# Shaping a nanobody against the YdaS antitoxin

The target is the YdaS antitoxin of the YdaST toxin-antitoxin system from Sphingomonadaceae.

Target sequence: MANIPPNMRPVPQEVLIHMLAGMCGQTSDVLMMQYGISYNTWRKIRAGDPVRKSVAERLEQRVFGESR

Starting nanobody, numbered sequentially along the chain: QVQLVESGGGLVQPGGSLRLSCAASGFTIRSYDMYWVRQAPGKGPEWLSHMSAGDGNTKYTDSVKGRFTISRDNAKNTLYLQMNSLKPDDTAVYYCVALPLDPNDKAYWGQGTQVTVSS

Folding the sequences together gives this model.
């Protein structure tokens, strides 16, 4: 059953692991500097909850250089 | 004083099995998101398996699904990765990772344990 709005997507698990490998902390300042996200967005990511599609795409591009 | 100490790595033949252990101290592993991650030479880190805090729900990446099993022993405060049907591509340093809820903390990583699969 699909309960996720069309503009919301979970981040790929590979993105989460890359963030865990490289993040300097979980404060808003660190998250914004390293990944361009808020702490609230990070709480969703670590819980496996969907985020806005634009946020997921930006993180994937930053982690892998582009979506592929 | 959070500590994660991995053990159980080594040299194994293709098709073999190993069980990795991650002994945790300074926190209760049932209360943290726990991960197994590996890094092969010349490649980026790859998550393998995740165990959710509390209920212990497990997830696996496709490349290890059916071959690797994450488990924990809350009484021993230890996380495990049972690895079966090992292949040369599984050669890597394997890390245990604990993700705290406190925003002033980062993820905690063990020092890693080397697994080498070679004929």
């Amino acid at each position: 059953m699909a309960n996720i709005p069309p503009n919301m997507r979970p981040v790929p698990q590979e993105v989460l692991i890359h963030m865990l490998a490289g993040m300097c902390g979980q404060t808003s300042d660190v998250l914004m500097m390293q990944y361009g996200i808020s702490y609230n967005t990070w709480r969703k990511i670590r819980a496996g909850d969907p985020v806005r599609k634009s946020v997921a795409e930006r993180l994937e591009q930053r982690v892998f250089g582009e979506s592929r | 004083q959070v500590q994660l100490v991995e053990s159980g790595g080594g040299l194994v033949q293709p098709g073999g099995s190993l069980r990795l252990s991650c002994a945790a101290s300074g926190f209760t592993i049932r209360s943290y998101d726990m991960y197994w991650v590996r890094q092969a030479p010349g490649k980026g880190p790859e998550w393998l398996s995740h165990m959710s805090a509390g209920d212990g729900n497990t997830k696996y990446t496709d490349s290890v699904k059916g071959r690797f099993t994450i488990s924990r022993d809350n009484a021993k405060n230890t996380l495990y990765l049972q690895m079966n049907s090992l292949k040369p591509d599984d050669t890597a340093v394997y890390y245990c990772v604990a993700l705290p809820l406190d925003p002033n903390d980062k993820a905690y990583w063990g020092q890693g344990t080397q697994v080498t699969v070679s004929s």

Every structure and every effect on binding described here is computed from a prediction model's view of the interface, and none is measured.

## The CDR loops and the target's Leu20 and Gln26

Step 1 is Y32A, and it ranks far higher than the starting design. Neither the tyrosine nor the alanine at this CDR1 position keeps a lasting contact with the target. Elsewhere, binder Lys106 comes to rest against target Met23, and binder Trp109 reaches target Ile17. Removing the ring may let the nanobody settle differently, though the contacts do not show how. Y32A is carried forward in the running best.

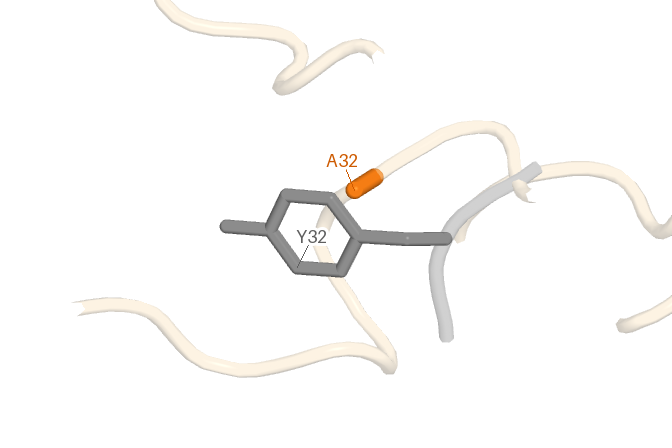
Y32A, with the old side chain gray and the new one orange; target residues, blue in these close-ups, are too distant to appear here. In every panel, a dashed line is a polar contact in that particular model; some don't hold up in repeat predictions, and the text doesn't count them.

Step 2, Y35D/P100D, is strongly disfavored by the calculation. In the running best, CDR1 Tyr35 lies against target Leu20 and hydrogen bonds to the backbone of target Arg46, while the backbone of CDR3 Pro100 bonds to target Gln26 and Arg46. The variant cannot be placed reliably on the target. A charge beside a leucine and the loss of proline's rigidity are both plausible causes.

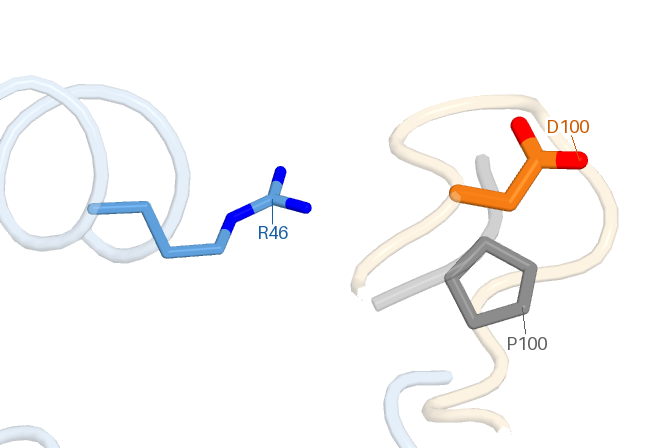
P100D, shown with target Arg46.

In step 3, K59T/K106D gives a design that is much less likely to bind, by the model. CDR2 Lys59 had a salt bridge to target Asp49 and a hydrogen bond to the backbone of target Ala47; threonine keeps neither. In CDR3, Lys106 leaned on target Met23, whereas aspartate only grazes target Cys24, Gly25 and Gln26. Aspartate lacks lysine's long hydrocarbon stem, which may matter, but the paired swaps leave the cause open.

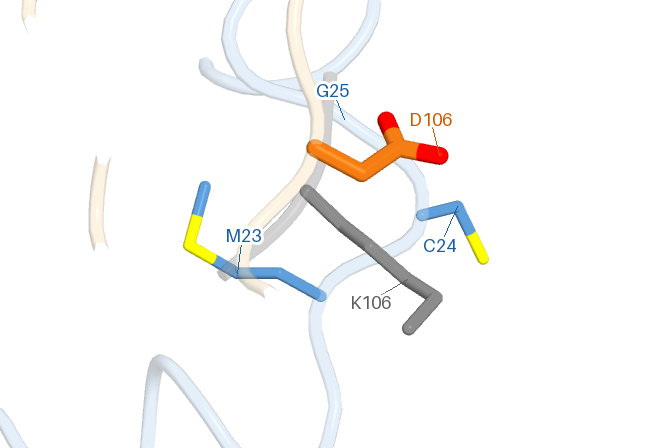
K106D, shown with target Met23, Cys24 and Gly25.

Step 4, D105E, leaves the ranking about where it was. Both acids at this CDR3 position make a backbone hydrogen bond to target Gln26. A bond made through the main chain can plausibly tolerate one more methylene in the side chain. The running best keeps Asp105.

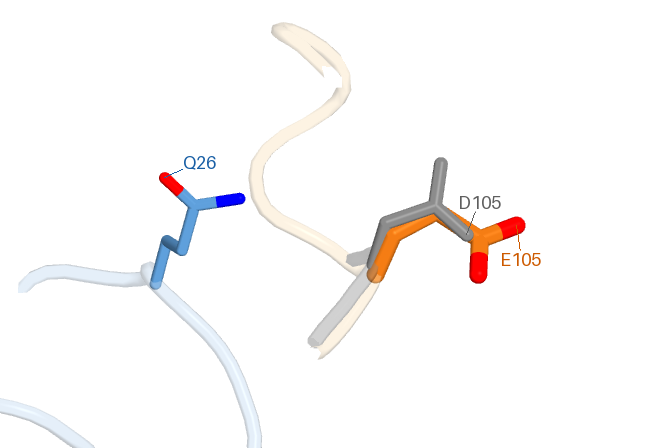
D105E, shown with target Gln26.

With L99F/P100D, step 5 is expected to be a much weaker binder. CDR3 Leu99 nestles among target Leu20, Gln26, Trp42 and Arg46, and its backbone bonds to Arg46. The variant has no dependable modelled position. Phenylalanine is hydrophobic too, but its broad ring may not fit where a branched leucine does. Pro100 is also lost, so neither swap can be blamed alone.

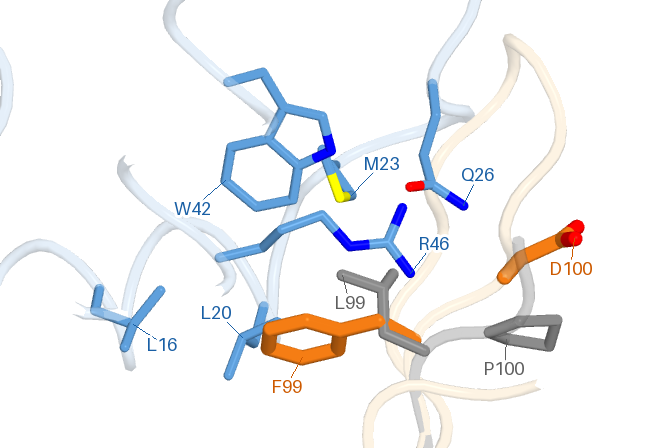
L99F/P100D laid onto the earlier design's pose, with target Leu16, Leu20, Met23, Gln26, Trp42 and Arg46.

Step 6 combines Y35R/A107M and ranks far lower. Binder Tyr35 and CDR3 Ala107 both touch target Leu20, and with both replaced the model finds no convincing complex. Arginine brings a charge to a nonpolar surface, and methionine needs much more room than alanine. Either could disturb the fit.

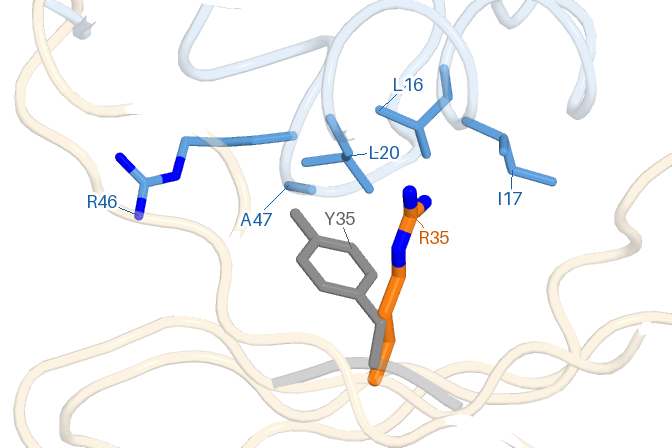
Y35R laid onto the earlier design's pose, with target Leu16, Ile17, Leu20, Arg46 and Ala47.

## CDR2 and the target helix around Ile17

Step 7, D55S/K59Y, is strongly favored by the calculation. Neither new CDR2 residue holds a steady contact with the target. Asp55 had none either, but Lys59 gives up its bonds to target Asp49 and Ala47. Meanwhile binder Tyr35 trades its hydrogen bond to the Arg46 backbone for contact with target Leu16 and Ile17, and binder Trp47 loses a backbone bond to target Gln13.

More nonpolar contact along the helix might explain the gain, but Tyr35 shifted the same way in step 3, with the opposite outcome. The contacts thus leave the result unresolved, although the Lys59 salt bridge is evidently dispensable. Both swaps join Y32A in the running best.

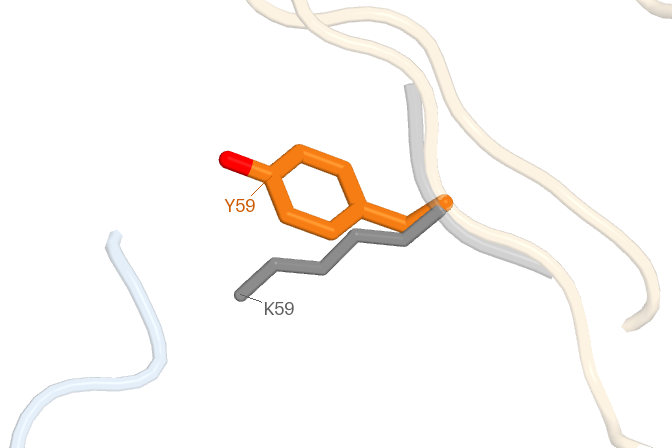
K59Y, with the old binder laid onto the new pose and no target residue near enough to draw.

Step 8 makes the single swap L99A, which is computed to be highly unfavorable. Alanine only brushes target Leu20, Gln26 and Arg46, and no longer reaches Trp42. Binder Tyr35 leaves target Leu16 and Ile17, and binder Asp102 loses its backbone bond to Gln26. New contacts, such as binder Val97 with target Leu20, do not compensate. Leucine's bulk seems to both fill this site and position its neighbors.

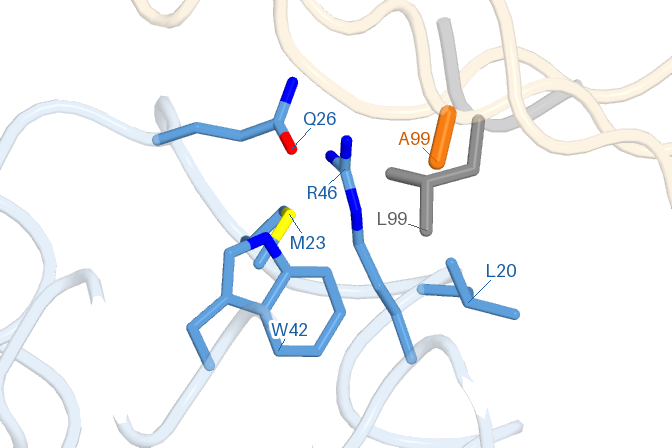
L99A, shown with target Leu20, Met23, Gln26, Trp42 and Arg46.

Y35M, in step 9, ranks lower than the running best. Tyrosine spans target Leu16, Ile17 and Leu20, while methionine retains only Leu20. The binder's framework residues Val37 and Trp47 also lose touch with Ile17. Being hydrophobic is apparently not enough here, and a broad ring probably covers the helix better than a thin, flexible chain.

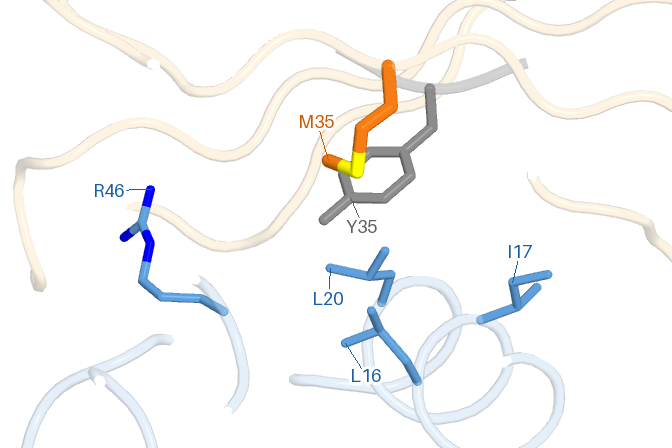
Y35M, shown with target Leu16, Ile17, Leu20 and Arg46.

For step 10, N57S/D105E, the calculation shows no real preference. CDR2 position 57 has no lasting target contact as either asparagine or serine, and binder Glu105 preserves the backbone bond to target Gln26, as in step 4. Neither swap is kept.

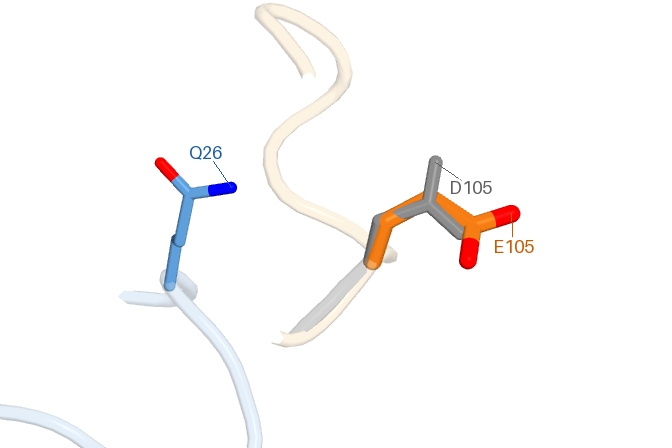
D105E within the paired swap, shown with target Gln26.

Step 11, Y35N/N104T, is far less likely to bind, by the model, and yields no trustworthy pose. CDR3 Asn104 had only skimmed target Thr27, whereas binder Tyr35 covered Leu16, Ile17 and Leu20 on the target helix. A small polar amide is a poor match for those side chains, making Y35N the likelier cause, although an effect of threonine on the loop cannot be excluded.

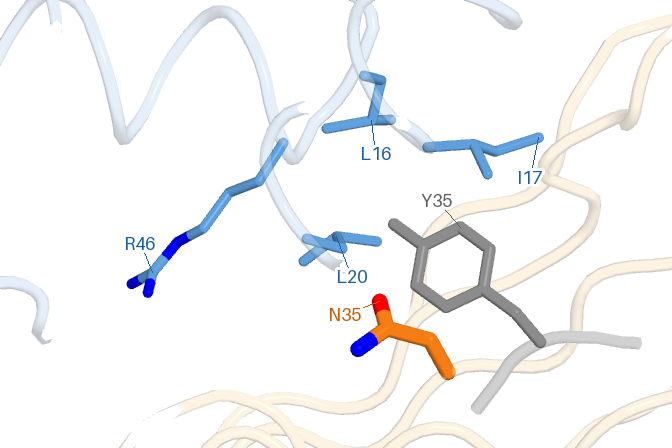
Y35N, shown with target Leu16, Ile17, Leu20 and Arg46.

## CDR3 and the target's Gln26, Tyr39 and Arg46

Step 12 is P103Y, expected to be a far weaker binder. CDR3 Pro103 pairs its backbone with that of target Gln26 and Thr27, and its ring sits against Gln26 and Tyr39. Tyrosine touches all of these residues but loses the main-chain hydrogen bonds. Proline restricts backbone rotation, so it may hold the loop in a shape that side-chain contact cannot replace.

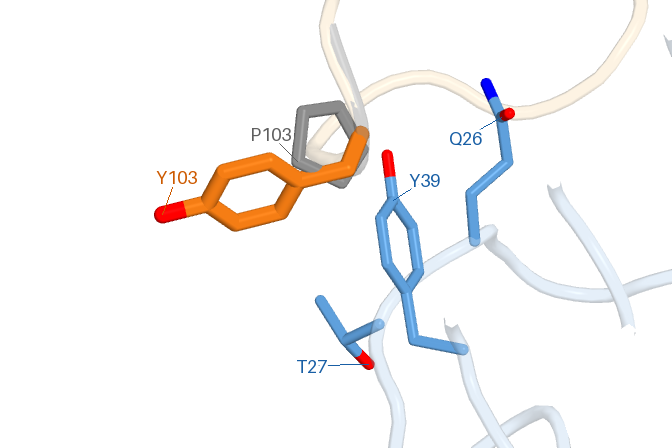
P103Y, shown with target Gln26, Thr27 and Tyr39.

The calculation strongly disfavors P103L/A107W in step 13. The swaps remove the binder's proline beside target Gln26 and Tyr39, and put the largest side chain where a methyl group met target Leu20. No reliable binding position emerges. A looser loop, crowding at Leu20, or both could be responsible.

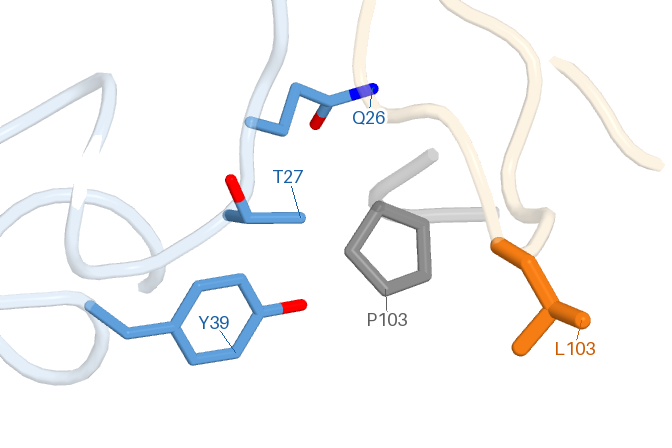
P103L laid onto the earlier design's pose, with target Gln26, Thr27 and Tyr39.

Step 14, L99Y, ranks far below the running best. The model cannot confidently seat this variant, and here the swap acts alone. The space among target Leu20, Gln26, Trp42 and Arg46 may not accommodate a ring with a polar tip. Together with L99A, this suggests that the site selects for size and shape.

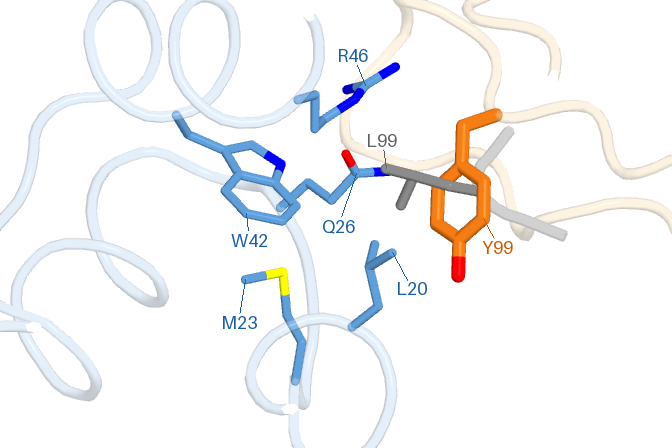
L99Y, shown with target Leu20, Met23, Gln26, Trp42 and Arg46.

In step 15, D33E is computed to be very unfavorable. CDR1 Asp33 forms a salt bridge with target Arg46, but glutamate makes only marginal contact despite having the same charge. Binder Leu101 gains contact with Arg46, while Leu99 and Pro100 lose their backbone bonds to it and Tyr35 loses target Ile17. The extra methylene probably misplaces the carboxylate and unsettles the network around the arginine. The same chemical change was neutral at position 105, which bonds through its backbone.

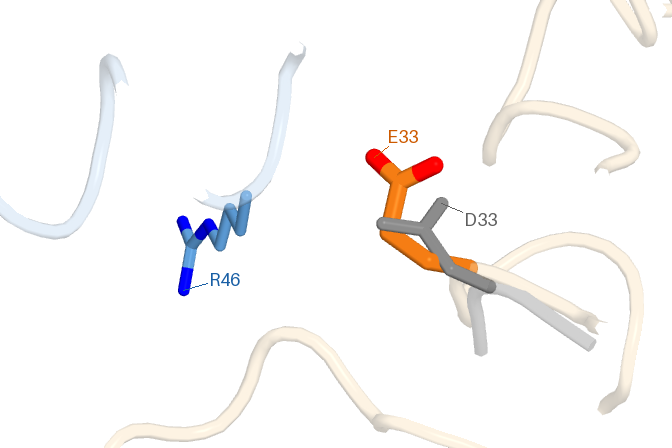
D33E, shown with target Arg46.

Step 16, L101F/P103Q, is less likely to bind, by the model. CDR3 Leu101 was only at the fringe of target Tyr39 and Arg46, and phenylalanine now rests on Arg46. Binder Gln103 keeps the main-chain bonds to target Gln26 and Thr27, keeps touching Gln26 and Tyr39, and adds side-chain contact with Thr27. The contacts do not explain the decline; lost proline rigidity is one possibility.

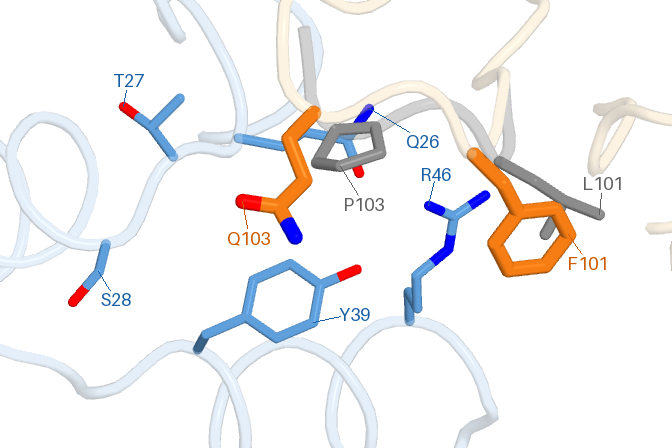
L101F/P103Q, shown with target Gln26, Thr27, Ser28, Tyr39 and Arg46.

H50Q/P103S ranks lower in step 17. CDR2 Gln50 hydrogen bonds to target Gln13 just as histidine did, and binder Ser103 reproduces the proline's contacts with target Gln26, Thr27 and Tyr39. Again the contacts offer no explanation. A more flexible loop could pay more to adopt the same shape, but H50Q may contribute as well.

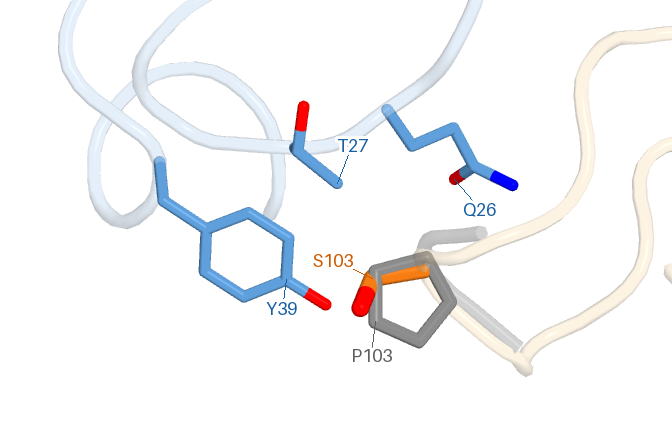
P103S, shown with target Gln26, Thr27 and Tyr39.

Step 18, L99S/P103K, is expected to bind much more weakly. Binder Ser99 hydrogen bonds to target Gln26 but abandons leucine's nonpolar contacts and its backbone bond to Arg46. Binder Lys103 holds on to target Thr27 and Tyr39 but loses Gln26. Binder Tyr35 slips off target Ile17 and bonds to the Arg46 backbone, as it did with L99A. The new polar contacts seem a poor exchange for a filled hydrophobic site.

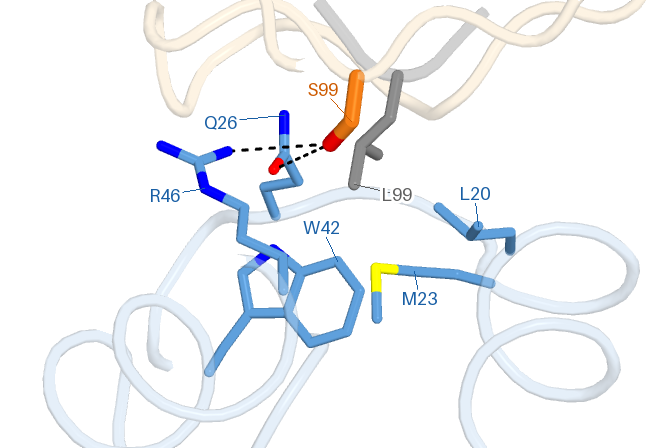
L99S, shown with target Leu20, Met23, Gln26, Trp42 and Arg46.

Step 19 pairs L99E/L101S and is heavily disfavored by the calculation, with no credible pose. Glutamate might look like a partner for target Arg46, but it would also put a charge beside target Leu20 and Trp42. Binder Leu101 made only glancing contact, so position 99 is the likelier source of the loss, though the swaps are not separated.

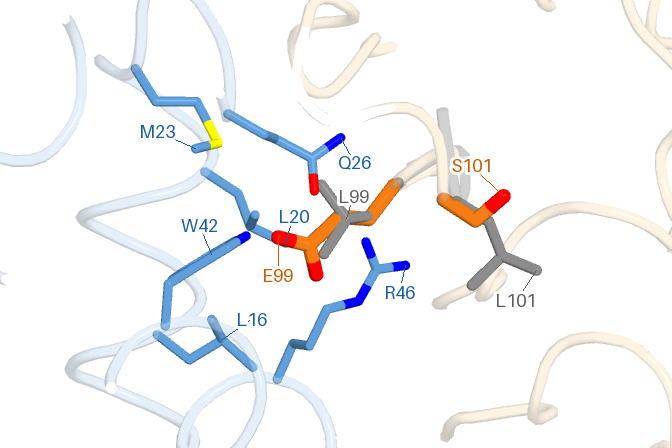
L99E/L101S laid onto the earlier design's pose, with target Leu16, Leu20, Met23, Gln26, Trp42 and Arg46.

## What YdaS wants from a binder

The best design overall comes from step 7 and carries Y32A/D55S/K59Y. It ranks far higher than the start, and its interface is predicted with confidence.

Final sequence: QVQLVESGGGLVQPGGSLRLSCAASGFTIRSADMYWVRQAPGKGPEWLSHMSAGSGNTYYTDSVKGRFTISRDNAKNTLYLQMNSLKPDDTAVYYCVALPLDPNDKAYWGQGTQVTVSS

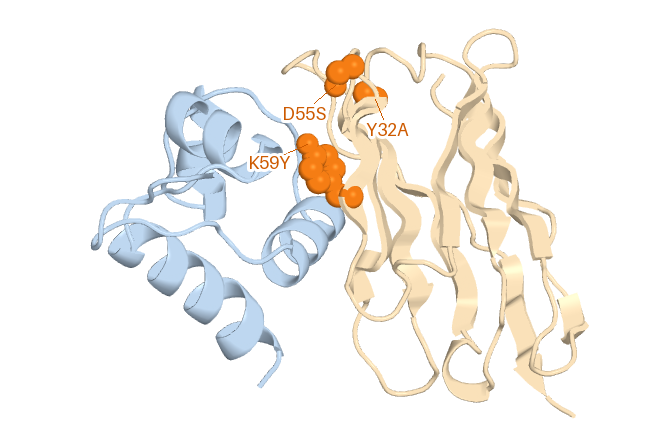
The whole final complex, with the target pale blue, the binder pale orange and the side chains that differ from the start as orange spheres.

The predictions favor nonpolar cover for the target helix bearing Leu16, Ile17, Leu20 and Ala21. The binder supplies a tyrosine ring at 35 and a small alanine at 107, supported by framework Val37, Trp47 and Trp109. At binder position 99 they favor leucine, fitted among target Leu20, Gln26, Trp42 and Arg46.

On the polar side, the predictions favor the short acid Asp33 opposite target Arg46, and a CDR3 backbone that bonds to target Gln26, Thr27 and Arg46. Proline is preferred at binder position 103, and Pro100 and Lys106 appear worth keeping, although each was changed only alongside another swap. Position 105 accepts either acid. The favorable swaps all lie at positions with no steady target contact in the final design, so residues beside the interface deserve attention too.

The calculations advise against smaller, aromatic or charged replacements for binder Leu99, against giving up the ring at 35, against lengthening Asp33, and against trading Pro103 for more side-chain contact.